User: What is the target?

Reply: It is a Hedgehog/Intein (Hint) domain-containing protein from Moraxellaceae, possibly just one domain of it.

User: These are the sequences, the binder being a 63-residue minibinder.

Target: MSSGFVAGTLVHTDKGLVPIQNLKVGDYVLSRSINETETQFKKILRVLDSSKTVIYRIIYIDNQENYIQGEKIKAKAMFVSEYHPVWIEDEKEWVAIRDLKEYEMILSSLDSNKSYTIVSAYPVFDIEISDVNLTFLKSLSPFEKIGHCMKENSRPDIDAILISTPKEIKVQTFESWGDVYDVSYEFKNISLELVDAINVTDISTSTSFFSTAVYNLEVEEFHTYFVGELGLWVGDSTIQGSNE

Starting binder: GEEEKRHENFLDYQYYKDKFESMVKKHTKFIKRTDNPGLAEAFKEKIEDAAEFFIKQAKEIFK

Structure prediction before any mutation:
């Protein structure tokens, strides 16, 4: 199946951070070979997209964060296809998103002095129409899809809702019991009146995976690039993770 | 009836128990692996808070 990141995912380029869906063949992205420690700009050889791909939310925290008592740890999230390879620093190998082990695996980043622990890697699920307000669902445009996010086996604690089109992702978070961290997203918020119309406590998740458009690249020579503001190190379309 | 209420109470208890146990398991993995004492302390504090909350909920369910 296809690999890639949702629309709006930022990529490190020679022109700064650029949404992945806006990159073109011939643009230059920051890249690094597994055989080298230095980054270089490398040319995009191909841009790829897939219209309906099951996605995961991954959440990660900074292992070097200075914790302040009384505050929550800062976490970041991304939405990415289940087979996309990410570099796991402590394993020294490419691992597919679906095979990430929460609280056990360390992501590599652009900053060699920083590392991040995966604290959640879980599929996004469709919201069941029969279990939520039909008026809200009828207000969505034909191109809008809605999904919900939770941590593994965290029923009924939906902690975020996602609305997607092929070119845009919007996210709304909710307070979740027991978390040490606050998750920030690099996407726009959903309007509050739409969020208030959703009954998040009664959603079936096991048979309805959320899918949306994802985007990927083929990068010259090194076949890697960096995503998100923190610059997580990921493989391109030619790299195979642990369970291709 | 009383049988249905006992069943509902057990389901409520099981929900809190499963959530608590899952959180402890995950946080303990991080505590054992991290070399950041501040983060380790943060996760330990949340385990303690969750334990107090779980015990309170169990008492309310079965009082």
């Amino acid at each position: 199946m296809s690999s890639g990141f949702v629309a709006g995912t930022l990529v490190h380029t020679d022109k700064g951070l650029v949404p992945i869906q806006n990159l073109k063949v011939g643009d230059y992205v920051l890249s690094r070979s597994i055989n080298e420690t230095e980054t270089q700009f490398k040319k995009i050889l191909r841009v790829l997209d897939s219209s309906k791909t099951v996605i995961y939310r991954i959440i990660y925290i900074d292992n070097q964060e200075n914790y302040i008592q009384g505050e929550k740890i800062k976490a970041k999230a991304m939405f990415v296809s289940e087979y996309h390879p990410v570099w796991i620093e402590d394993e020294k190998e490419w691992v597919a998103i679906r095979d990430l082990k929460e609280y056990e695996m360390i992501l590599s980043s652009l900053d060699s002095n920083k590392s991040y622990t995966i604290v959640s890697a879980y599929p996004v699920f469709d919201i069941e129409i029969s279990d939520v307000n039909l008026t809200f669902l009828k207000s969505l445009s034909p191109f809008e899809k809605i999904g919900h996010c939770m941590k593994e086996n965290s029923r009924p604690d939906i902690d975020a809702i996602l609305i997607s089109t092929p070119k845009e992702i919007k996210v709304q978070t909710f307070e979740s019991w027991g978390d040490v961290y606050d998750v920030s997203y690099e996407f726009k918020n959903i309007s509050l009146e739409l969020v208030d119309a959703i009954n998040v406590t009664d959603i079936s998740t096991s048979t309805s995976f959320f899918s949306t458009a994802v985007y990927n690249l083929e990068v010259e020579e090194f076949h890697t690039y960096f995503v998100g503001e923190l610059g997580l190190w990921v493989g391109d379309s030619t790299i195979q993770g642990s369970n291709e | 009836g009383e049988e249905e209420k006992r069943h509902e109470n057990f389901l409520d208890y099981q929900y809190y128990k499963d959530k608590f146990e899952s959180m402890v398991k995950k946080h303990t993995k991080f505590i054992k692996r991290t070399d950041n004492p501040g983060l380790a302390e943060a996760f330990k504090e949340k385990i303690e808070d969750a334990a107090e909350f779980f015990i309170k909920q169990a008492k309310e369910i079965f009082k």

Where do they meet?

Reply: Two binder helices and their connecting loop cover a site made mostly of target loops, including Y67, Y103, R155 and W177, with strand residues such as I61 and I73. All structures and binding effects here are inferred by computation, not observed.

User: Suppose the binder takes K19R, K26R and A42L. Is that an upgrade?

Reply: No, a predicted downgrade. Binder K19 lies against target W177, K26 pairs with target E102, and A42 rests on target Y67 and I73. The mutant has no reliable pose, so the cause is unclear, and the start remains the parent sequence.

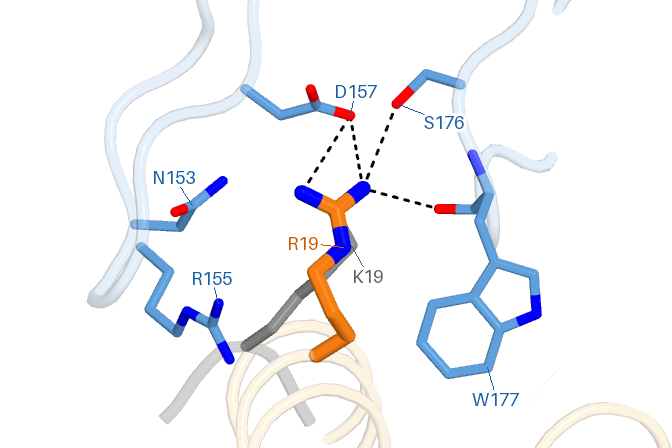
K19R near target R155, D157 and W177, with the old side chain gray, the new one orange and target residues blue. Only one of the repeated predictions is pictured each time, with dashes for its possible hydrogen bonds; only those that persist from model to model count as bonds in the text.

User: Does the F30Y mutant bind better or worse than the parent sequence?

Reply: Better, by prediction. On helix 1, the ring still touches target I61 and T117, leaves Y103, and adds a hydrogen bond to N63. The hydroxyl probably suits this partly polar patch. F30Y is carried forward.

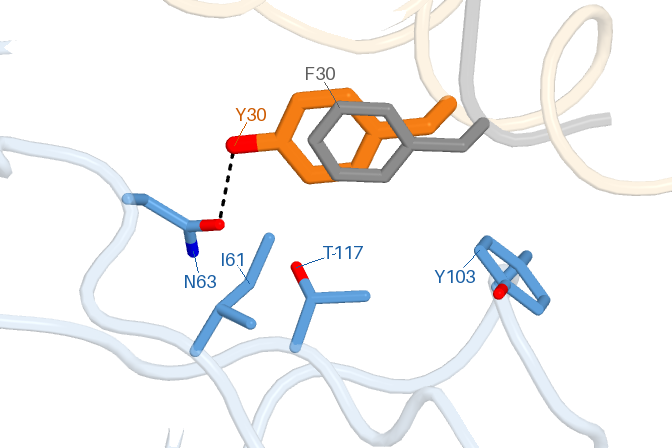
F30Y with target I61, N63, Y103 and T117.

User: Does M23W hold the target more tightly?

Reply: Seemingly not; its predicted grip is far looser. Binder M23 sits against target G178, and the mutant yields no dependable pose. A rigid indole may not fit so near the target backbone.

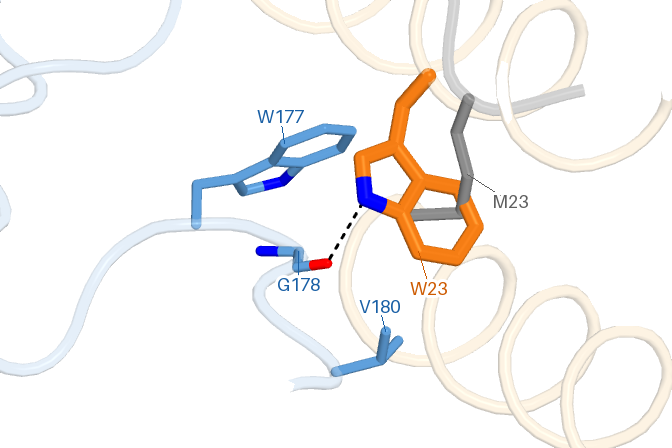
M23W with target W177, G178 and V180.

User: Are S22N, F43H and E45F harmful or helpful together?

Reply: Very harmful in the prediction. Binder S22 and E45 hydrogen-bond to target E152 and Y67 respectively, while F43 nestles against target I61, I73, Y103 and Y181. Polar histidine may suit that greasy patch poorly, but no credible pose emerges to check this.

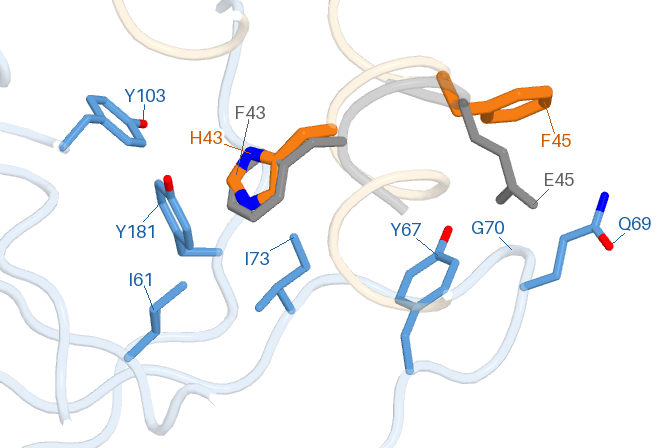
F43H and E45F with target I61, Y67, I73 and Y181.

User: How do Y15E, N36H and E45H change binding?

Reply: They are predicted to erode it sharply, leaving the pose uncertain. At stake are hydrogen bonds from binder Y15 to target D157, from loop residue N36 to the target backbone at N63 and E65, and from E45 to target Y67.

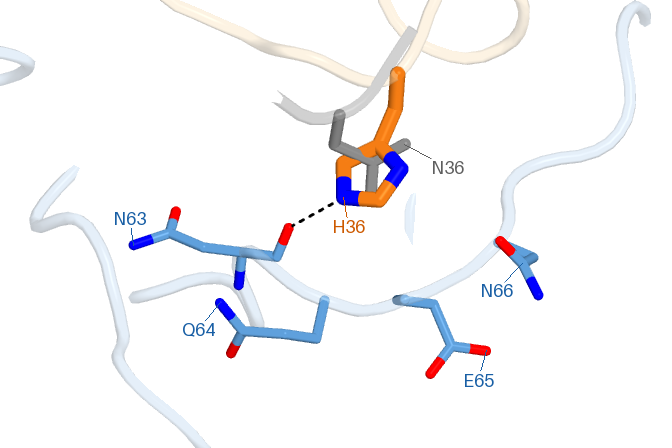
N36H with target N63, Q64, E65 and N66.

User: Would a mutant with Y15W, Y30M and K46E be preferred?

Reply: No, the parent sequence is expected to bind far better. Binder W15 still touches target R155, but the hydrogen bond to D157 goes. M30 cannot bond to target N63, and E46 loses lysine's bonds to target Y67 and the E71 backbone. Any of these losses could contribute.

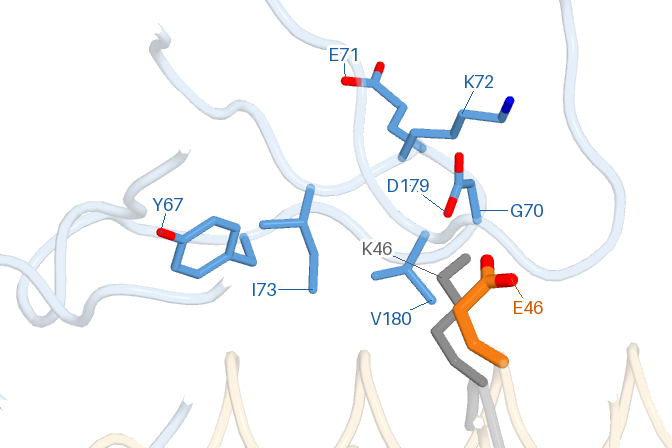
K46E with target Y67, E71 and V180.

User: Is swapping in L39F an upgrade?

Reply: No, a large predicted downgrade. Binder L39, early in helix 2, leans on target N63. Phenylalanine gives no trustworthy pose, perhaps because a flat ring fits there less well.

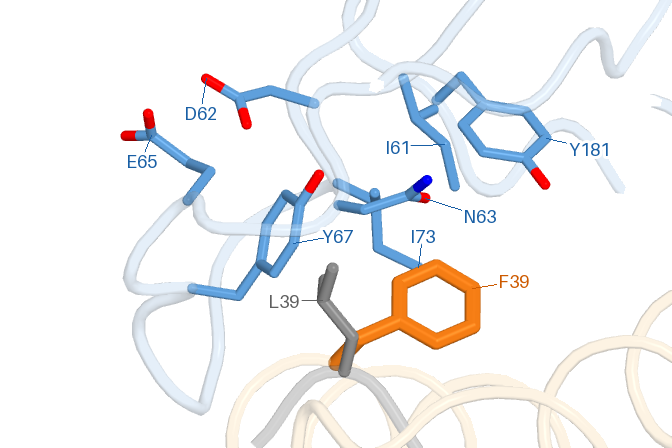
L39F with target I61, N63, Y67 and I73.

User: Do G38S, E41A and I55E bind better or worse?

Reply: Better, as modelled. Binder G38 only grazes target Y67, whereas serine hydrogen-bonds to its backbone. Positions 41 and 55 have no lasting target contact before or after. The new bond is a plausible cause, though nothing isolates it. All three join the parent sequence.

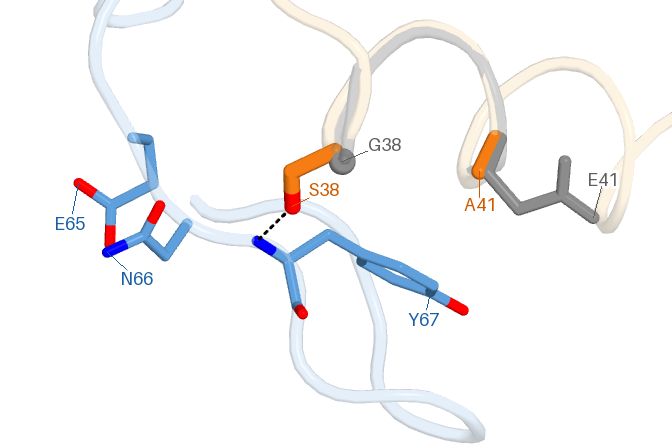
G38S and E41A near target E65, N66 and Y67.

User: Do A50L, F53K and Q57K tighten the hold?

Reply: Seemingly yes, going by the prediction. On helix 2, A50 hardly reaches target W177, while leucine settles on G178. K53 keeps phenylalanine's contact with target W177, K57 newly brushes that ring, and binder F54 now meets it too. Better coverage of this loop may explain the gain. All three are kept.

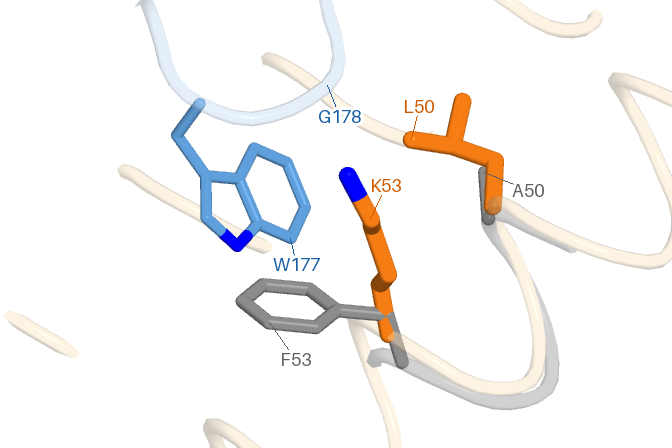
F53K and A50L with target W177 and G178.

User: Are K29P, Y30T and F54Q harmful or helpful?

Reply: Strongly harmful, as computed. Binder position 29 loses its salt bridge to target E104, and proline tends to disrupt helices. T30 only skims target Y103, giving up I61, T117 and N63, and Q54 leaves target W177.

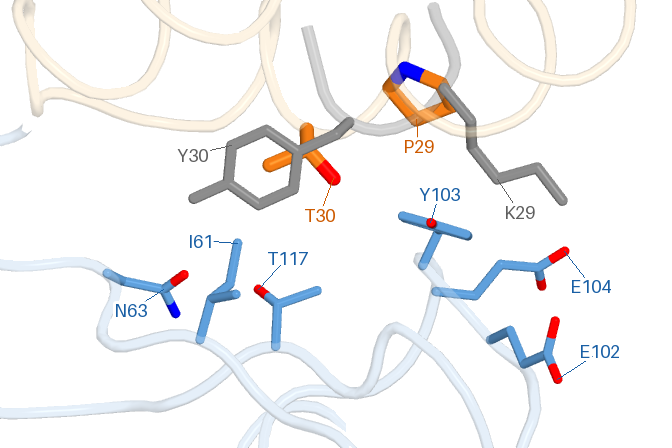
Y30T and K29P with target I61, N63, Y103 and E104.

User: What do L39Y, E45L and K46R do to binding?

Reply: They erode predicted binding severely. Binder Y39 reaches target I61, E65, Y67, I73 and the D62 backbone, but L45 and R46 both lose hydrogen bonds to target Y67. R46 bonds to the target's D179 backbone instead. Wider contact at one position does not guarantee a better design.

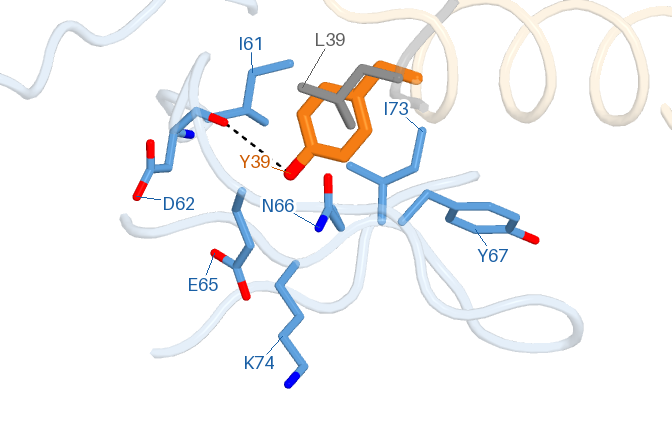
L39Y with target I61, D62, E65, Y67 and I73.

User: Would D12E, Y15F and E45K be preferred?

Reply: No, the parent sequence is predicted to bind better. Binder E12 drops aspartate's salt bridge to target R155 despite having the same charge, while F15 stays against R155. K45 trades the hydrogen bond to target Y67 for contact with Q69.

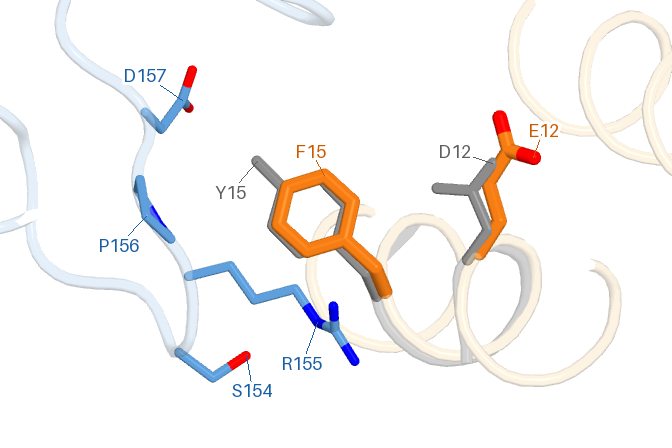
Y15F and D12E near target R155 and D157.

User: Suppose Y16F, E45R and F54I go in. Is that an upgrade?

Reply: No, a steep predicted downgrade. Binder F16 stays on target W177, but I54 loses it. R45 gives up the bond to target Y67 and scarcely reaches Q69. Either loss could matter.

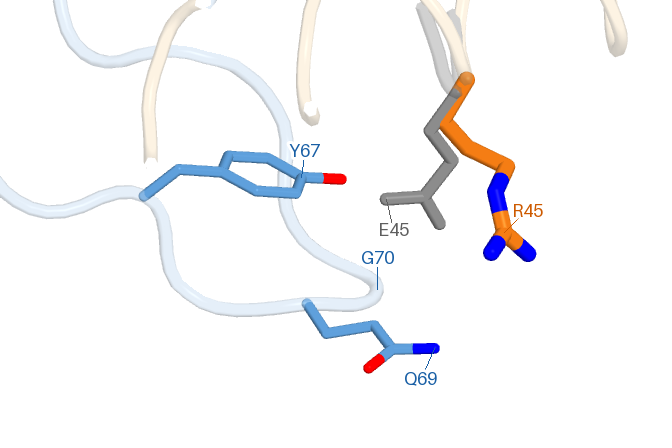
E45R with target Y67, Q69 and G70.

User: Does F43I bind better or worse?

Reply: Worse, by prediction. The binder's phenylalanine spans target I61, I73 and Y181, whereas isoleucine just grazes I73. This patch seems to need the ring's reach as well as its hydrophobicity.

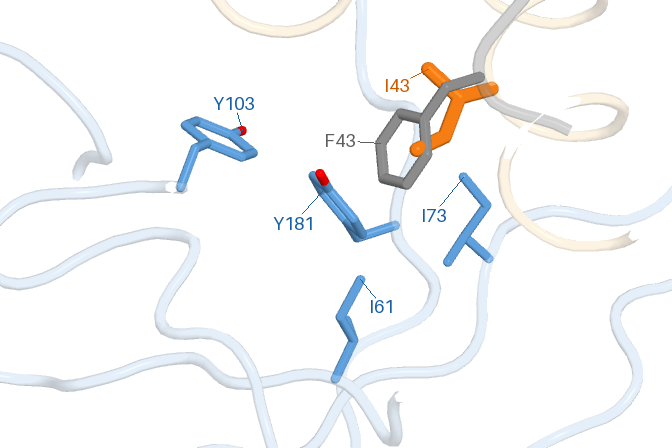
F43I with target I61, I73, Y103 and Y181.

User: Does A42I grip more tightly?

Reply: Seemingly not; the modelled grip loosens. Isoleucine keeps alanine's contacts with target Y67 and I73 and adds Q69, so the contacts do not explain it. Since leucine also appears in a weaker mutant, space may be limited.

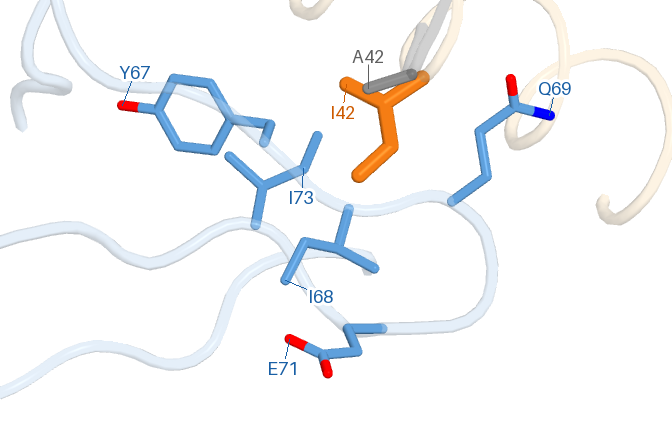
A42I with target Y67, Q69 and I73.

User: Is L39T harmful or helpful?

Reply: Very harmful, the prediction says. Leucine rests on target N63, while threonine only brushes D62, N63 and E65. With the aromatic mutants also faring badly, leucine's size and shape appear to suit this spot.

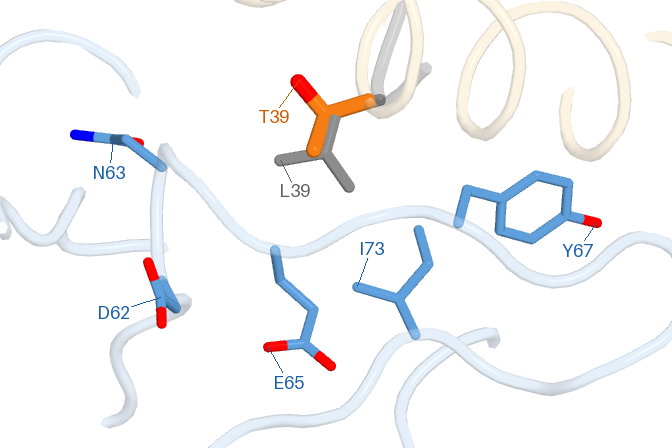
L39T with target D62, N63 and E65.

User: How do Y30T, E45W and K57M change binding?

Reply: They are expected to erode it greatly. Binder T30 again keeps only a faint touch on target Y103. W45 lies on target I68 and Q69 without bonding to Y67, and M57, like lysine, just skims target W177.

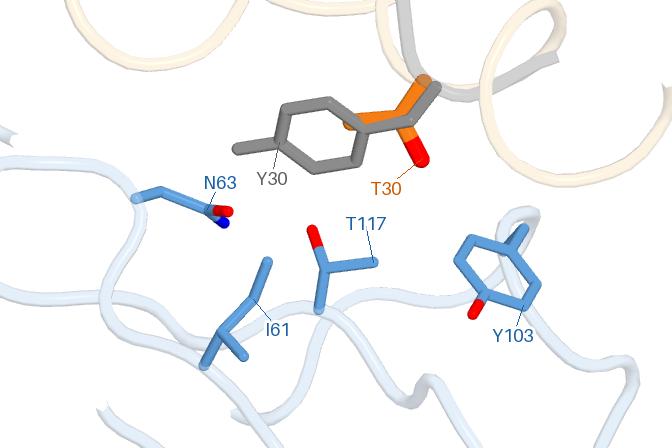
Y30T with target I61, N63, Y103 and T117.

User: Which design is best overall?

Reply: The one carrying F30Y, G38S, E41A, A50L, F53K, I55E and Q57K. It is predicted to bind far better than the start, with a confidently modelled interface.

Final binder: GEEEKRHENFLDYQYYKDKFESMVKKHTKYIKRTDNPSLAAAFKEKIEDLAEKFEKKAKEIFK

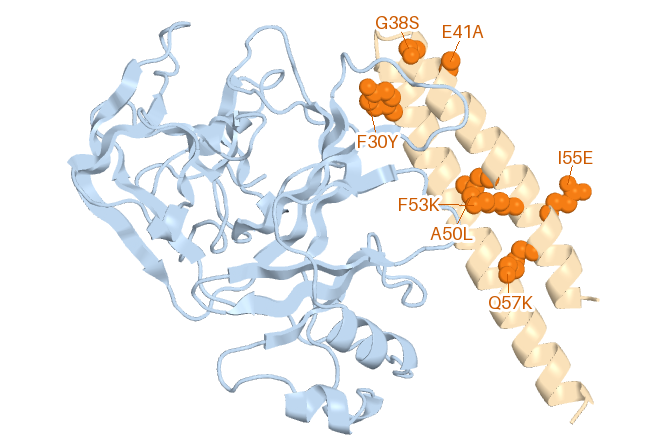
The final complex, with the target pale blue, the binder pale orange and side chains that differ from the start as orange spheres.

User: What does this target want from a binder?

Reply: Single substitutions give the clearest guidance. The predictions favor tyrosine at binder position 30, beside target I61 and N63, and phenylalanine at 43, against target I61, I73 and Y181. They also favor methionine at 23, leucine at 39 and a small alanine at 42.

Support for the rest comes from combined substitutions or modelled contacts. Binder S38, E45 and K46 hydrogen-bond to target Y67, and N36 to the nearby backbone. Binder Y16, K19, L50, K53 and F54 cover target W177 and G178. Salt bridges link binder D12 to target R155, K19 to D157, K26 to E102 and E152, and K29 to E104.

The predictions argue against extra bulk at binder positions 23, 39 and 42, and against shrinking 30, 39 or 43. Every mutant replacing E45 or K46 also fares worse, though always with other substitutions present.